A nanobody against a putative amidophosphoribosyltransferase from Lewinellaceae

A surface of short strands and loops presents backbone amides and carbonyls alongside polar and hydrophobic side chains. A binder has to cover the hydrophobic parts while compensating the polar groups for the water they lose. That is the problem at this site on a putative amidophosphoribosyltransferase from Lewinellaceae, whose sequence here may represent a single domain.

Target sequence: MEVKIACPKCDWEPDGHKHWICDNCSTVFDTFETTGICPSCKKQFKDTECISCTKLSPHLDWYRNLDDWLMEQLAKIRERILADTE

Starting nanobody: EVQLVESGGRLVRTGGSLRLSCAASGFTFSTYIMGWFRQAPGKEREVVAAQNGKTGLTTHASFVKGRFTISRDNAKNTVYLQMNSLKPEDTAVYYCAAHDPGSLQTLRGFAYWGQGTQVTVSS

Modelled complex:
């Protein structure tokens, strides 16, 4: 299962382009490449504006299936560790 | 009424230097994010440099790293782009734009644009 990234309100999916601008240092960046962090001044943005519907949503809410994906990764790690033990 | 007027674009040789100016009026210049954008023929418009008027912090696109410098003079309501070590790839129309610092997190917040000034770099 993969984490899907989409606007919580309108389902717009990020396209890999730099649409966001830091209100501290004016760096233009792709906020989904950096998980909401300005790559220049390191300010963490808790909310992310959608370029399609213009609404703000918590940045974390954009990541669909995140809990399920995390449980899957933990299961894979557990499997790997147990396979390496005698 | 908001106006942004660019000037200084011209033909220069590879390796040359040029300073662009953008005179602003009709808004509180000192608090706005000011940006320089460029658009080459057949290409999408792209950000070159920006400066936040409130923080004074600047950013430059990676493709101009070390060659271009944005600056501003609040007394003259003017933003500058100093362009050094020019390359033919820098040939484009350069635009000045203003972004309301309290408005949007996206490039859509650049609501005001100049008419553009042509920079041509010959080999």
């Amino acid at each position: 299962m993969e984490v899907k990234i989409a606007c919580p309100k309108c389902d717009w999916e990020p396209d890999g382009h730099k649409h966001w601008i830091c209100d501290n240092c004016s760096t233009v960046f792709d906020t989904f490449e950096t998980t909401g962090i300005c790559p220049s001044c390191k300010k963490q943005f808790k909310d992310t504006e959608c370029i399609s519907c213009t609404k703000l949503s918590p940045h974390l809410d954009w990541y669909r299936n995140l809990d399920d994906w995390l449980m899957e990764q933990l299961a894979k790690i557990r499997e790997r560790i147990l396979a390496d033990t005698e | 009424e908001v106006q942004l007027v660019e000037s200084g674009g011209r033909l220069v040789r590879t390796g040359g230097s040029l300073r662009l100016s953008c005179a602003a009026s009709g808004f509180t210049f000192s608090t706005y994010i000011m940006g320089w954008f460029r658009q080459a023929p057949g290409k999408e418009r792209e950000v070159v440099a920006a400066q936040n008027g409130k923080t004074g912090l600047t950013t430059h696109a990676s493709f101009v790293k070390g060659r271009f410098t944005i600056s501003r003079d609040n007394a003259k309501n003017t933003v500058y782009l100093q362009m050094n070590s020019l390359k033919p790839e820098d040939t484009a129309v350069y635009y000045c734009a203003a972004h309301d610092p309290g408005s949007l997190q996206t490039l859509r917040g650049f609501a005001y644009w100049g008419q553009g000034t042509q920079v041509t770099v010959s080999s």

All structures and binding outcomes below are computed, and none is measured. Numbering runs sequentially along each chain and follows no antibody scheme.

The nanobody reaches the target mainly through its three binding loops. CDR1 touches target Ile21, CDR2 lies along target Asp23 to Thr27, and CDR3 spans the regions around target Ile21 and Glu49. Each variant makes one swap in the template, meaning the best design so far, and is compared with it.

1. Leu57→Val shortens a binder CDR2 side chain that rests against target Asn24 and Cys25. In this variant, the predicted bond with the target is weaker than in the template. No reliable pose emerges, so the new contacts are unknown, but valine may be too short to reach this loop.

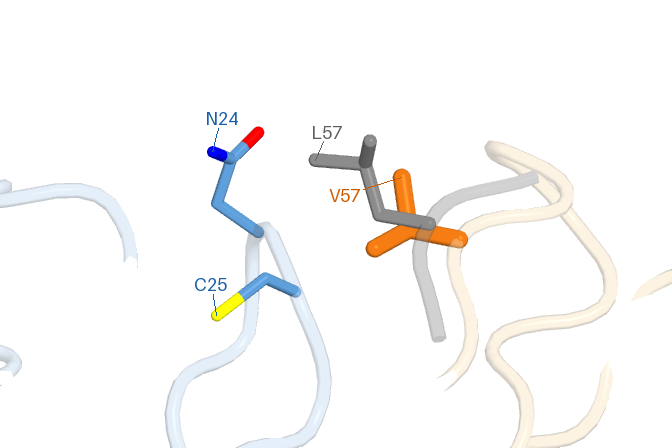
Binder Leu57→Val beside target Asn24 and Cys25, with the old side chain in gray, the new one in orange and target residues in blue. Only one of the repeated predictions is pictured each time, with dashes for its possible hydrogen bonds; the text follows the consensus of the predictions, so the two can differ.

2. Thr58→Ala trims a binder CDR2 residue that only grazes target Cys25. Basically, the swap pushes predicted binding upward, and Ala58 enters the template. Alanine grazes the same cysteine, so the contacts do not explain the gain.

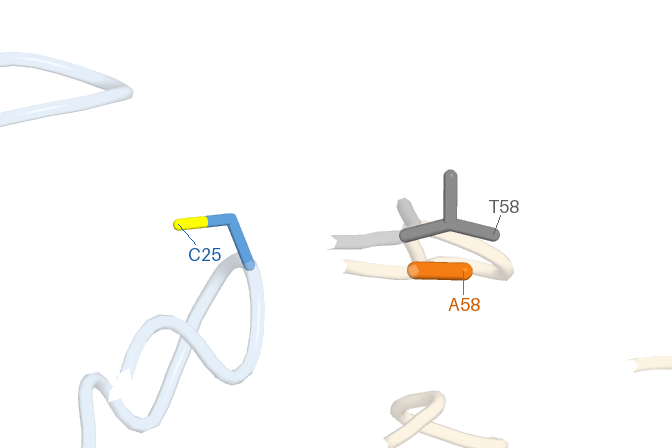
Binder Thr58→Ala beside target Cys25.

3. Thr59→Leu replaces a CDR2 residue that lies against target Ser26 and Thr27. With this swap on the binder, modelled binding is far down against the template. The complex cannot be placed with confidence. A purely hydrocarbon side chain may be a poor partner for these hydroxyl-bearing residues.

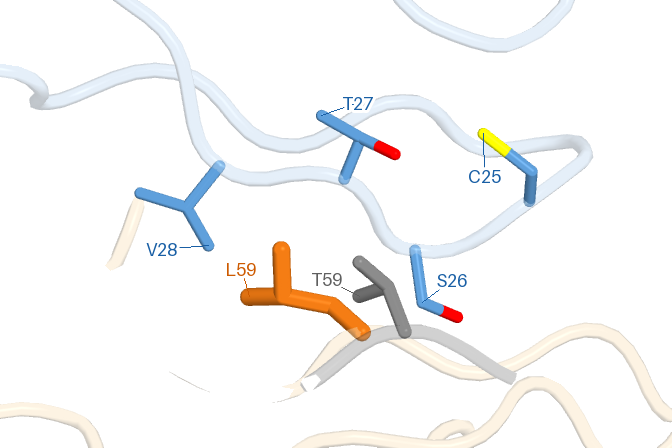
Binder Thr59→Leu with target Cys25, Ser26, Thr27 and Val28.

4. Thr106→Met lengthens a binder CDR3 residue nestled against target Trp20, Glu49 and Ile51. Incorporating it is expected to reduce affinity sharply. There is no dependable pose to inspect, but methionine may need more room than this spot offers.

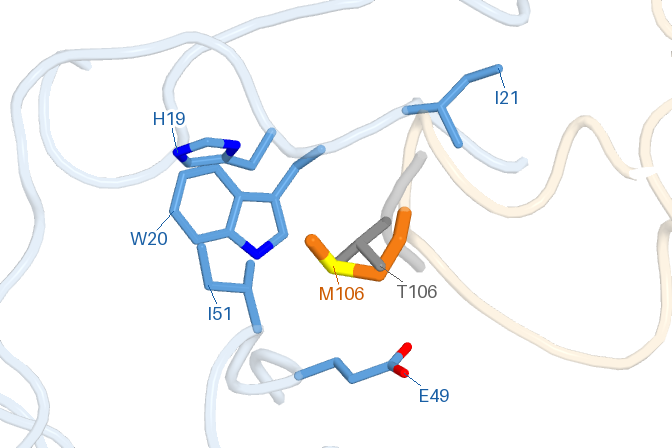
Binder Thr106→Met among target residues including Trp20, Glu49 and Ile51.

5. Thr55→Leu alters a binder CDR2 residue that touches target Asn24 and hydrogen-bonds to its backbone. In this variant, the computed association is weaker than in the template. Its geometry is uncertain, but leucine has no hydroxyl, and loss of the hydrogen bond is a likely cost.

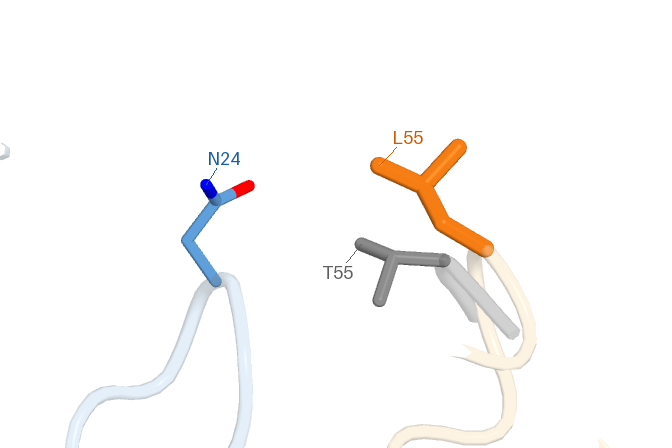
Binder Thr55→Leu beside target Asn24.

6. Gln105→Val changes a binder CDR3 residue whose side chain hydrogen-bonds to the backbone of target Asp47 and Glu49 and leans on Glu49. Its own backbone bonds to that glutamate and to the backbone of target Ile21. The swap pushes predicted binding steeply downward. No trustworthy pose results. Valine has neither the reach nor the amide of glutamine, so it probably cannot tie the two target strands together.

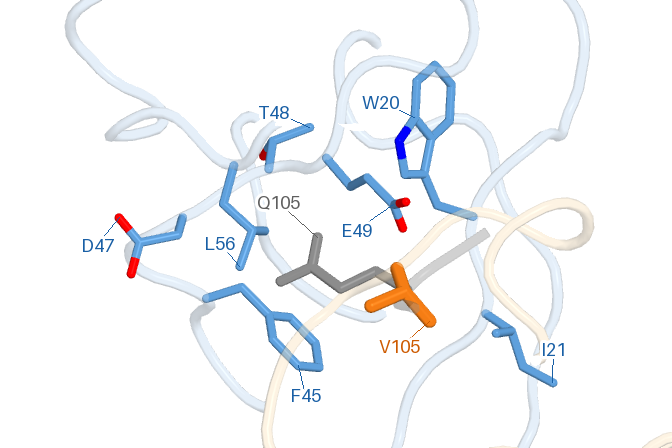
Binder Gln105→Val with target residues including Ile21, Asp47 and Glu49.

7. Ile33→Arg puts a long, charged side chain in CDR1, where isoleucine sits against target Ile21. With arginine on the binder, predicted binding falls far below that of the template. The new contacts are unresolved, though the swap plausibly disrupts a close fit between two hydrophobic side chains.

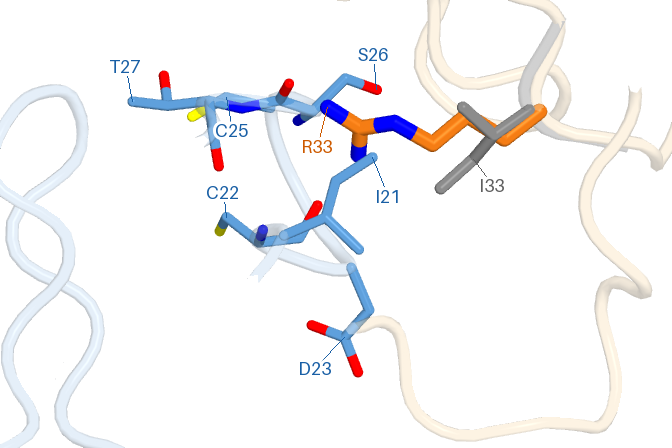
Binder Ile33→Arg, laid onto the earlier design's pose, near target Ile21, Asp23 and Ser26.

8. Thr106→Ile keeps the branching of the binder threonine that meets target Trp20, Glu49 and Ile51, but trades its hydroxyl for an ethyl group. Incorporating it is predicted to reduce affinity greatly. No convincing pose is available. Taken with methionine, the result suggests that added bulk, loss of the hydroxyl or both are costly here.

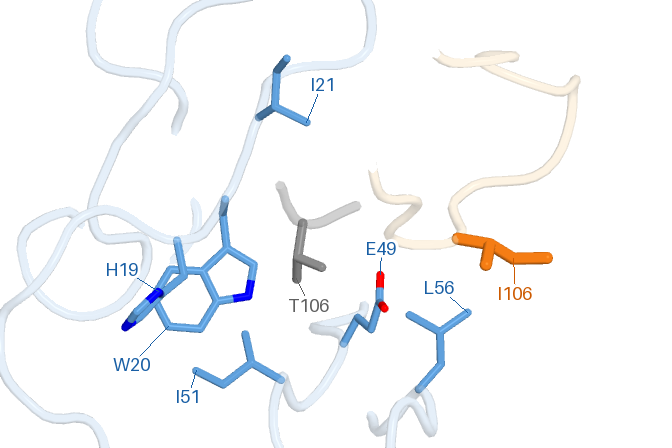
Binder Thr106→Ile, laid onto the earlier design's pose, near target Trp20, Glu49 and Ile51.

9. Thr55→Ile makes the same chemical change where the binder hydrogen-bonds to the backbone of target Asn24. In this variant, the modelled bond with the target is much weaker than in the template. The pose is again uncertain. Like leucine, isoleucine lacks the hydroxyl, and keeping threonine's branching apparently does not make up for it.

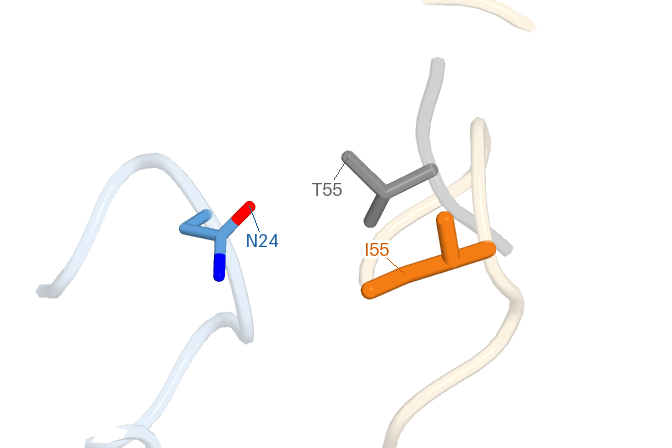
Binder Thr55→Ile beside target Asn24.

10. Ile33→Leu moves a methyl branch in the binder side chain that touches target Ile21. This small change pushes computed binding far downward. No reliable arrangement is found. Since the two isomers have similar size and hydrophobicity, the position seems to depend on shape.

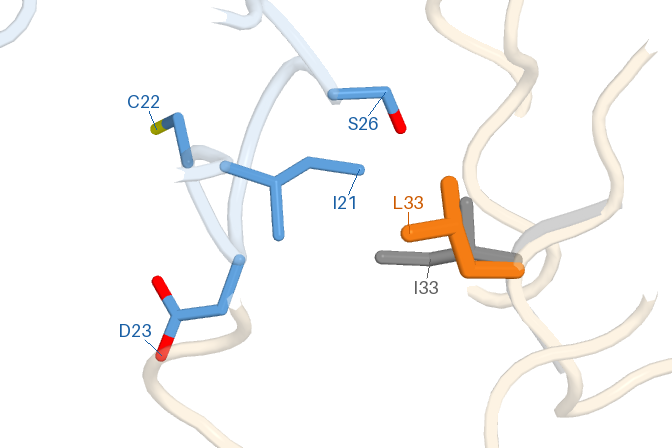
Binder Ile33→Leu, laid onto the earlier design's pose, with target Ile21, Cys22, Asp23 and Ser26.

11. Ile33→Gly removes the side chain facing target Ile21 altogether. With glycine on the binder, predicted binding is far down against the template. The complex is poorly defined. Glycine probably leaves a gap and loosens CDR1, consistent with a need for isoleucine's particular shape.

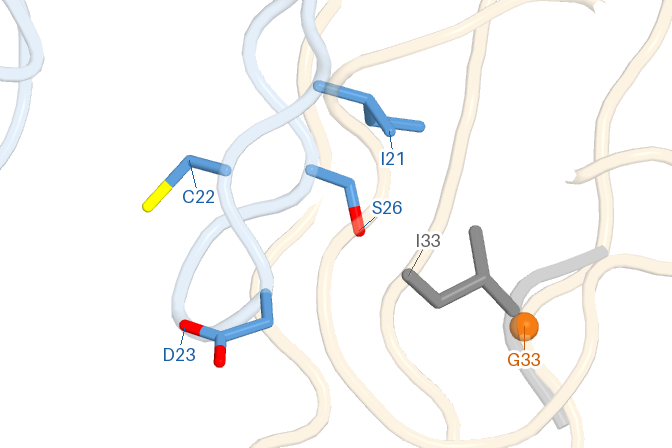
Binder Ile33→Gly, laid onto the earlier design's pose, with target Ile21, Cys22, Asp23 and Ser26.

12. Thr106→Asn places an amide where the binder's threonine contacts target Trp20, Glu49 and Ile51. Incorporating it is expected to cut affinity severely. Its contacts cannot be assigned with confidence. Polarity alone appears insufficient, and all three replacements point to a need for threonine's compact shape, its hydroxyl or both.

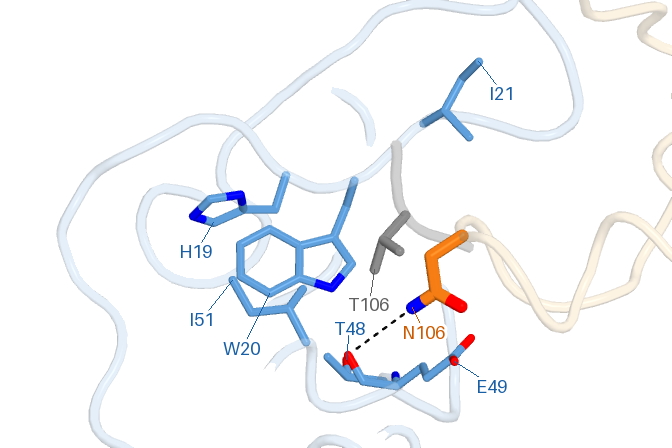
Binder Thr106→Asn among target residues including Trp20, Glu49 and Ile51.

13. Asn52→Gln adds a methylene to a binder CDR2 side chain that hydrogen-bonds to the backbone of target Asp23 and Asn24, while its own backbone bonds to target Ser26. In this variant, predicted binding is weaker than in the template. Glutamine keeps the bond to Asp23, loses the one to Asn24, bonds to Ser26 through its side chain instead, and lies against target Asn24, Cys25 and Ser26. Elsewhere, binder Thr59 gains a bond to the backbone of target Ser26, and binder Leu107 gains contact with target His19. However, binder Thr55 loses its hydrogen bond to target Asn24, and binder Leu57 loses contact with that residue. The longer side chain probably unsettles the hold on Asn24 by more than the new contacts repay.

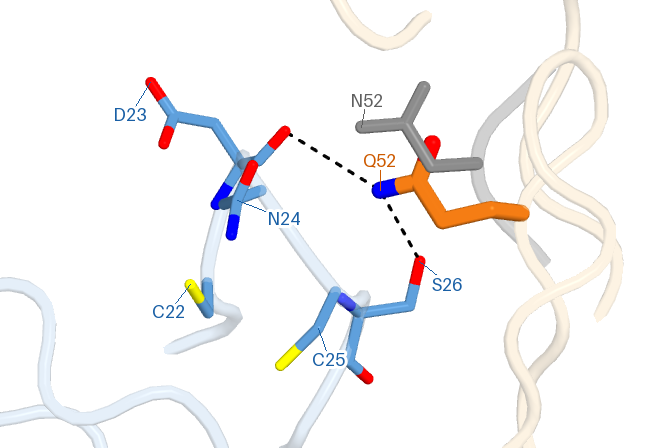
Binder Asn52→Gln with target Cys22 through Ser26.

14. Thr59→His brings a polar ring to the binder position lying against target Ser26 and Thr27. Basically, the swap pushes modelled binding upward, and His59 joins Ala58 in the template. Histidine retains those contacts and also reaches target Val28. Its flat ring likely covers more surface while remaining compatible with nearby hydroxyls, as leucine may not be.

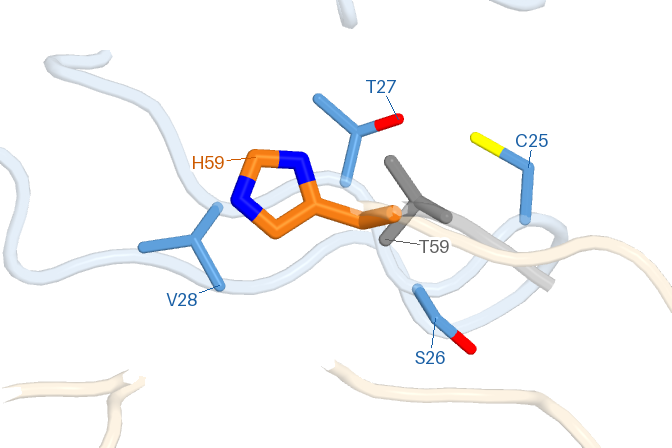
Binder Thr59→His with target Cys25, Ser26, Thr27 and Val28.

15. Gln105→Tyr substitutes an aromatic residue for the glutamine that links target Ile21, Asp47 and Glu49. With tyrosine on the binder, computed binding drops far below that of the template. No credible pose emerges. Tyrosine can form hydrogen bonds, but like valine it presumably cannot reproduce the amide's fit to the target backbone.

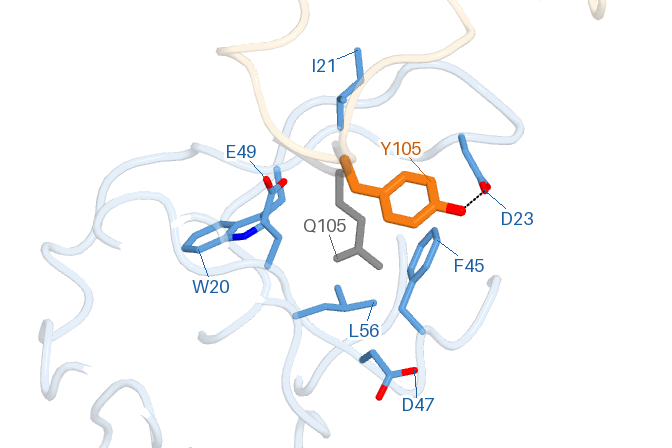
Binder Gln105→Tyr with target residues including Ile21, Asp47 and Glu49.

16. His59→Ile exchanges the binder ring covering target Ser26, Thr27 and Val28 for a branched hydrocarbon. Incorporating it is predicted to reduce affinity steeply. The new contacts are uncertain, but the result echoes leucine and suggests that this position needs some polar character.

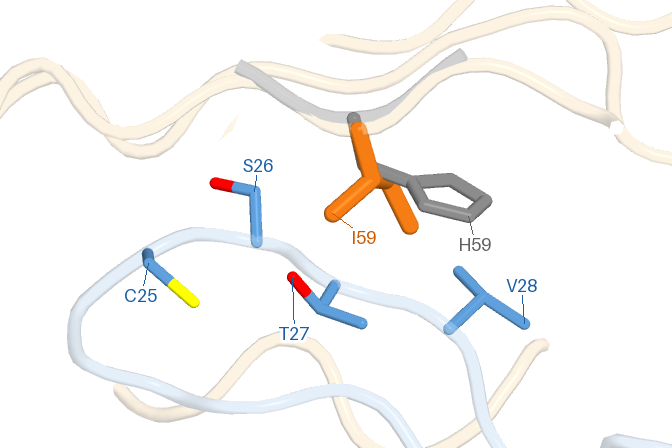
Binder His59→Ile, laid onto the earlier design's pose, with target Cys25 through Val28.

17. Arg108→Ile removes the charge from a binder CDR3 residue that rests on target Ile51 and hydrogen-bonds to its backbone. In this variant, the predicted bond with the target is about as strong as in the template, which keeps Arg108. Isoleucine loses the hydrogen bond but still touches Ile51. Either that bond contributes little, or hydrophobic contact compensates for it.

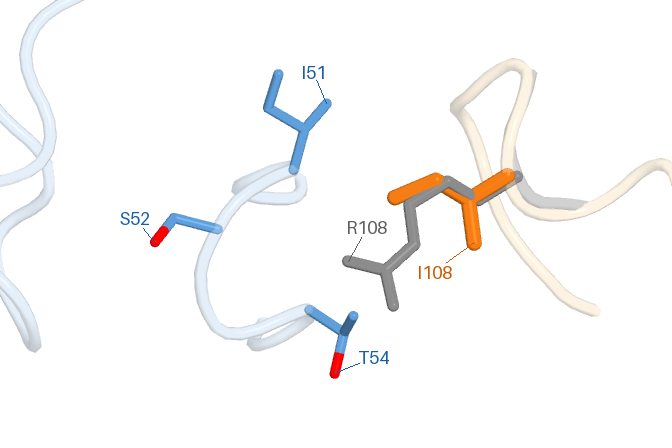
Binder Arg108→Ile with target Ile51, Ser52 and Thr54.

18. Leu104→Gly deletes a binder CDR3 side chain that presses against target Glu49. The swap pushes predicted binding upward, and Gly104 enters the template. Glycine makes only glancing contact with Glu49, so added packing is not the explanation. It may help by removing hydrocarbon from beside a charged group, or by letting the loop settle more easily.

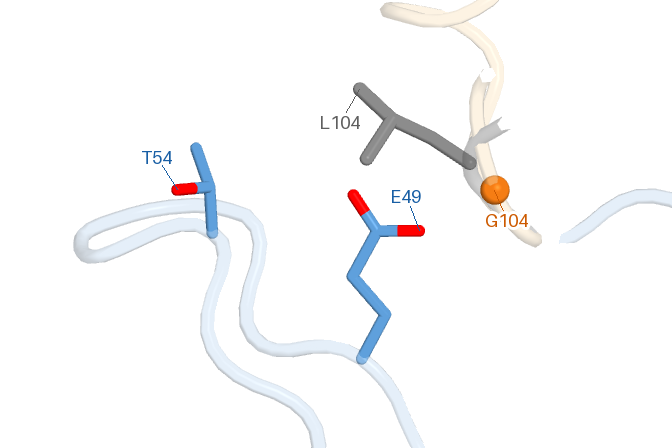
Binder Leu104→Gly with target Glu49 and Thr54.

The best design overall carries Thr58→Ala, Thr59→His and Leu104→Gly. It is predicted to bind far better than the starting nanobody, and its interface is modelled with moderate confidence.

Final nanobody: EVQLVESGGRLVRTGGSLRLSCAASGFTFSTYIMGWFRQAPGKEREVVAAQNGKTGLAHHASFVKGRFTISRDNAKNTVYLQMNSLKPEDTAVYYCAAHDPGSGQTLRGFAYWGQGTQVTVSS

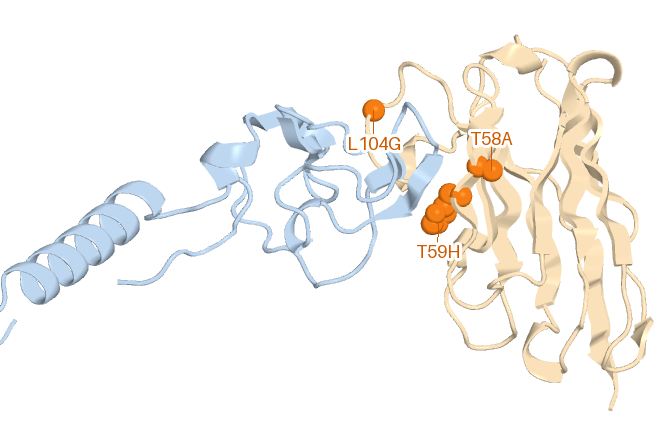
The whole final complex, with the target in pale blue, the binder in pale orange and the side chains that differ from the start as orange spheres.

The predictions favor a binder that combines a close fit around target Ile21 with hydrogen bonds to the target backbone. Binder Ile33, Leu107 and Phe110 surround that isoleucine, and binder Val47 and Leu107 meet target Val28. Of these, only position 33 is varied, and it prefers isoleucine even to leucine. For the backbone bonds, the favored binder residues are a short amide at Asn52, a hydroxyl at Thr55 and a longer amide at Gln105.

Around this core, the predictions favor leucine's reach at binder position 57, a polar ring at 59 and compact threonine at 106, although in the final model that threonine rests only on target Glu49. Small residues suit binder positions 58 and 104, while 108 accepts arginine or isoleucine. The swaps to avoid are those that put branched hydrocarbons at 55 or 59, lengthen 52, shorten 57, or disturb Ile33, Gln105 or Thr106.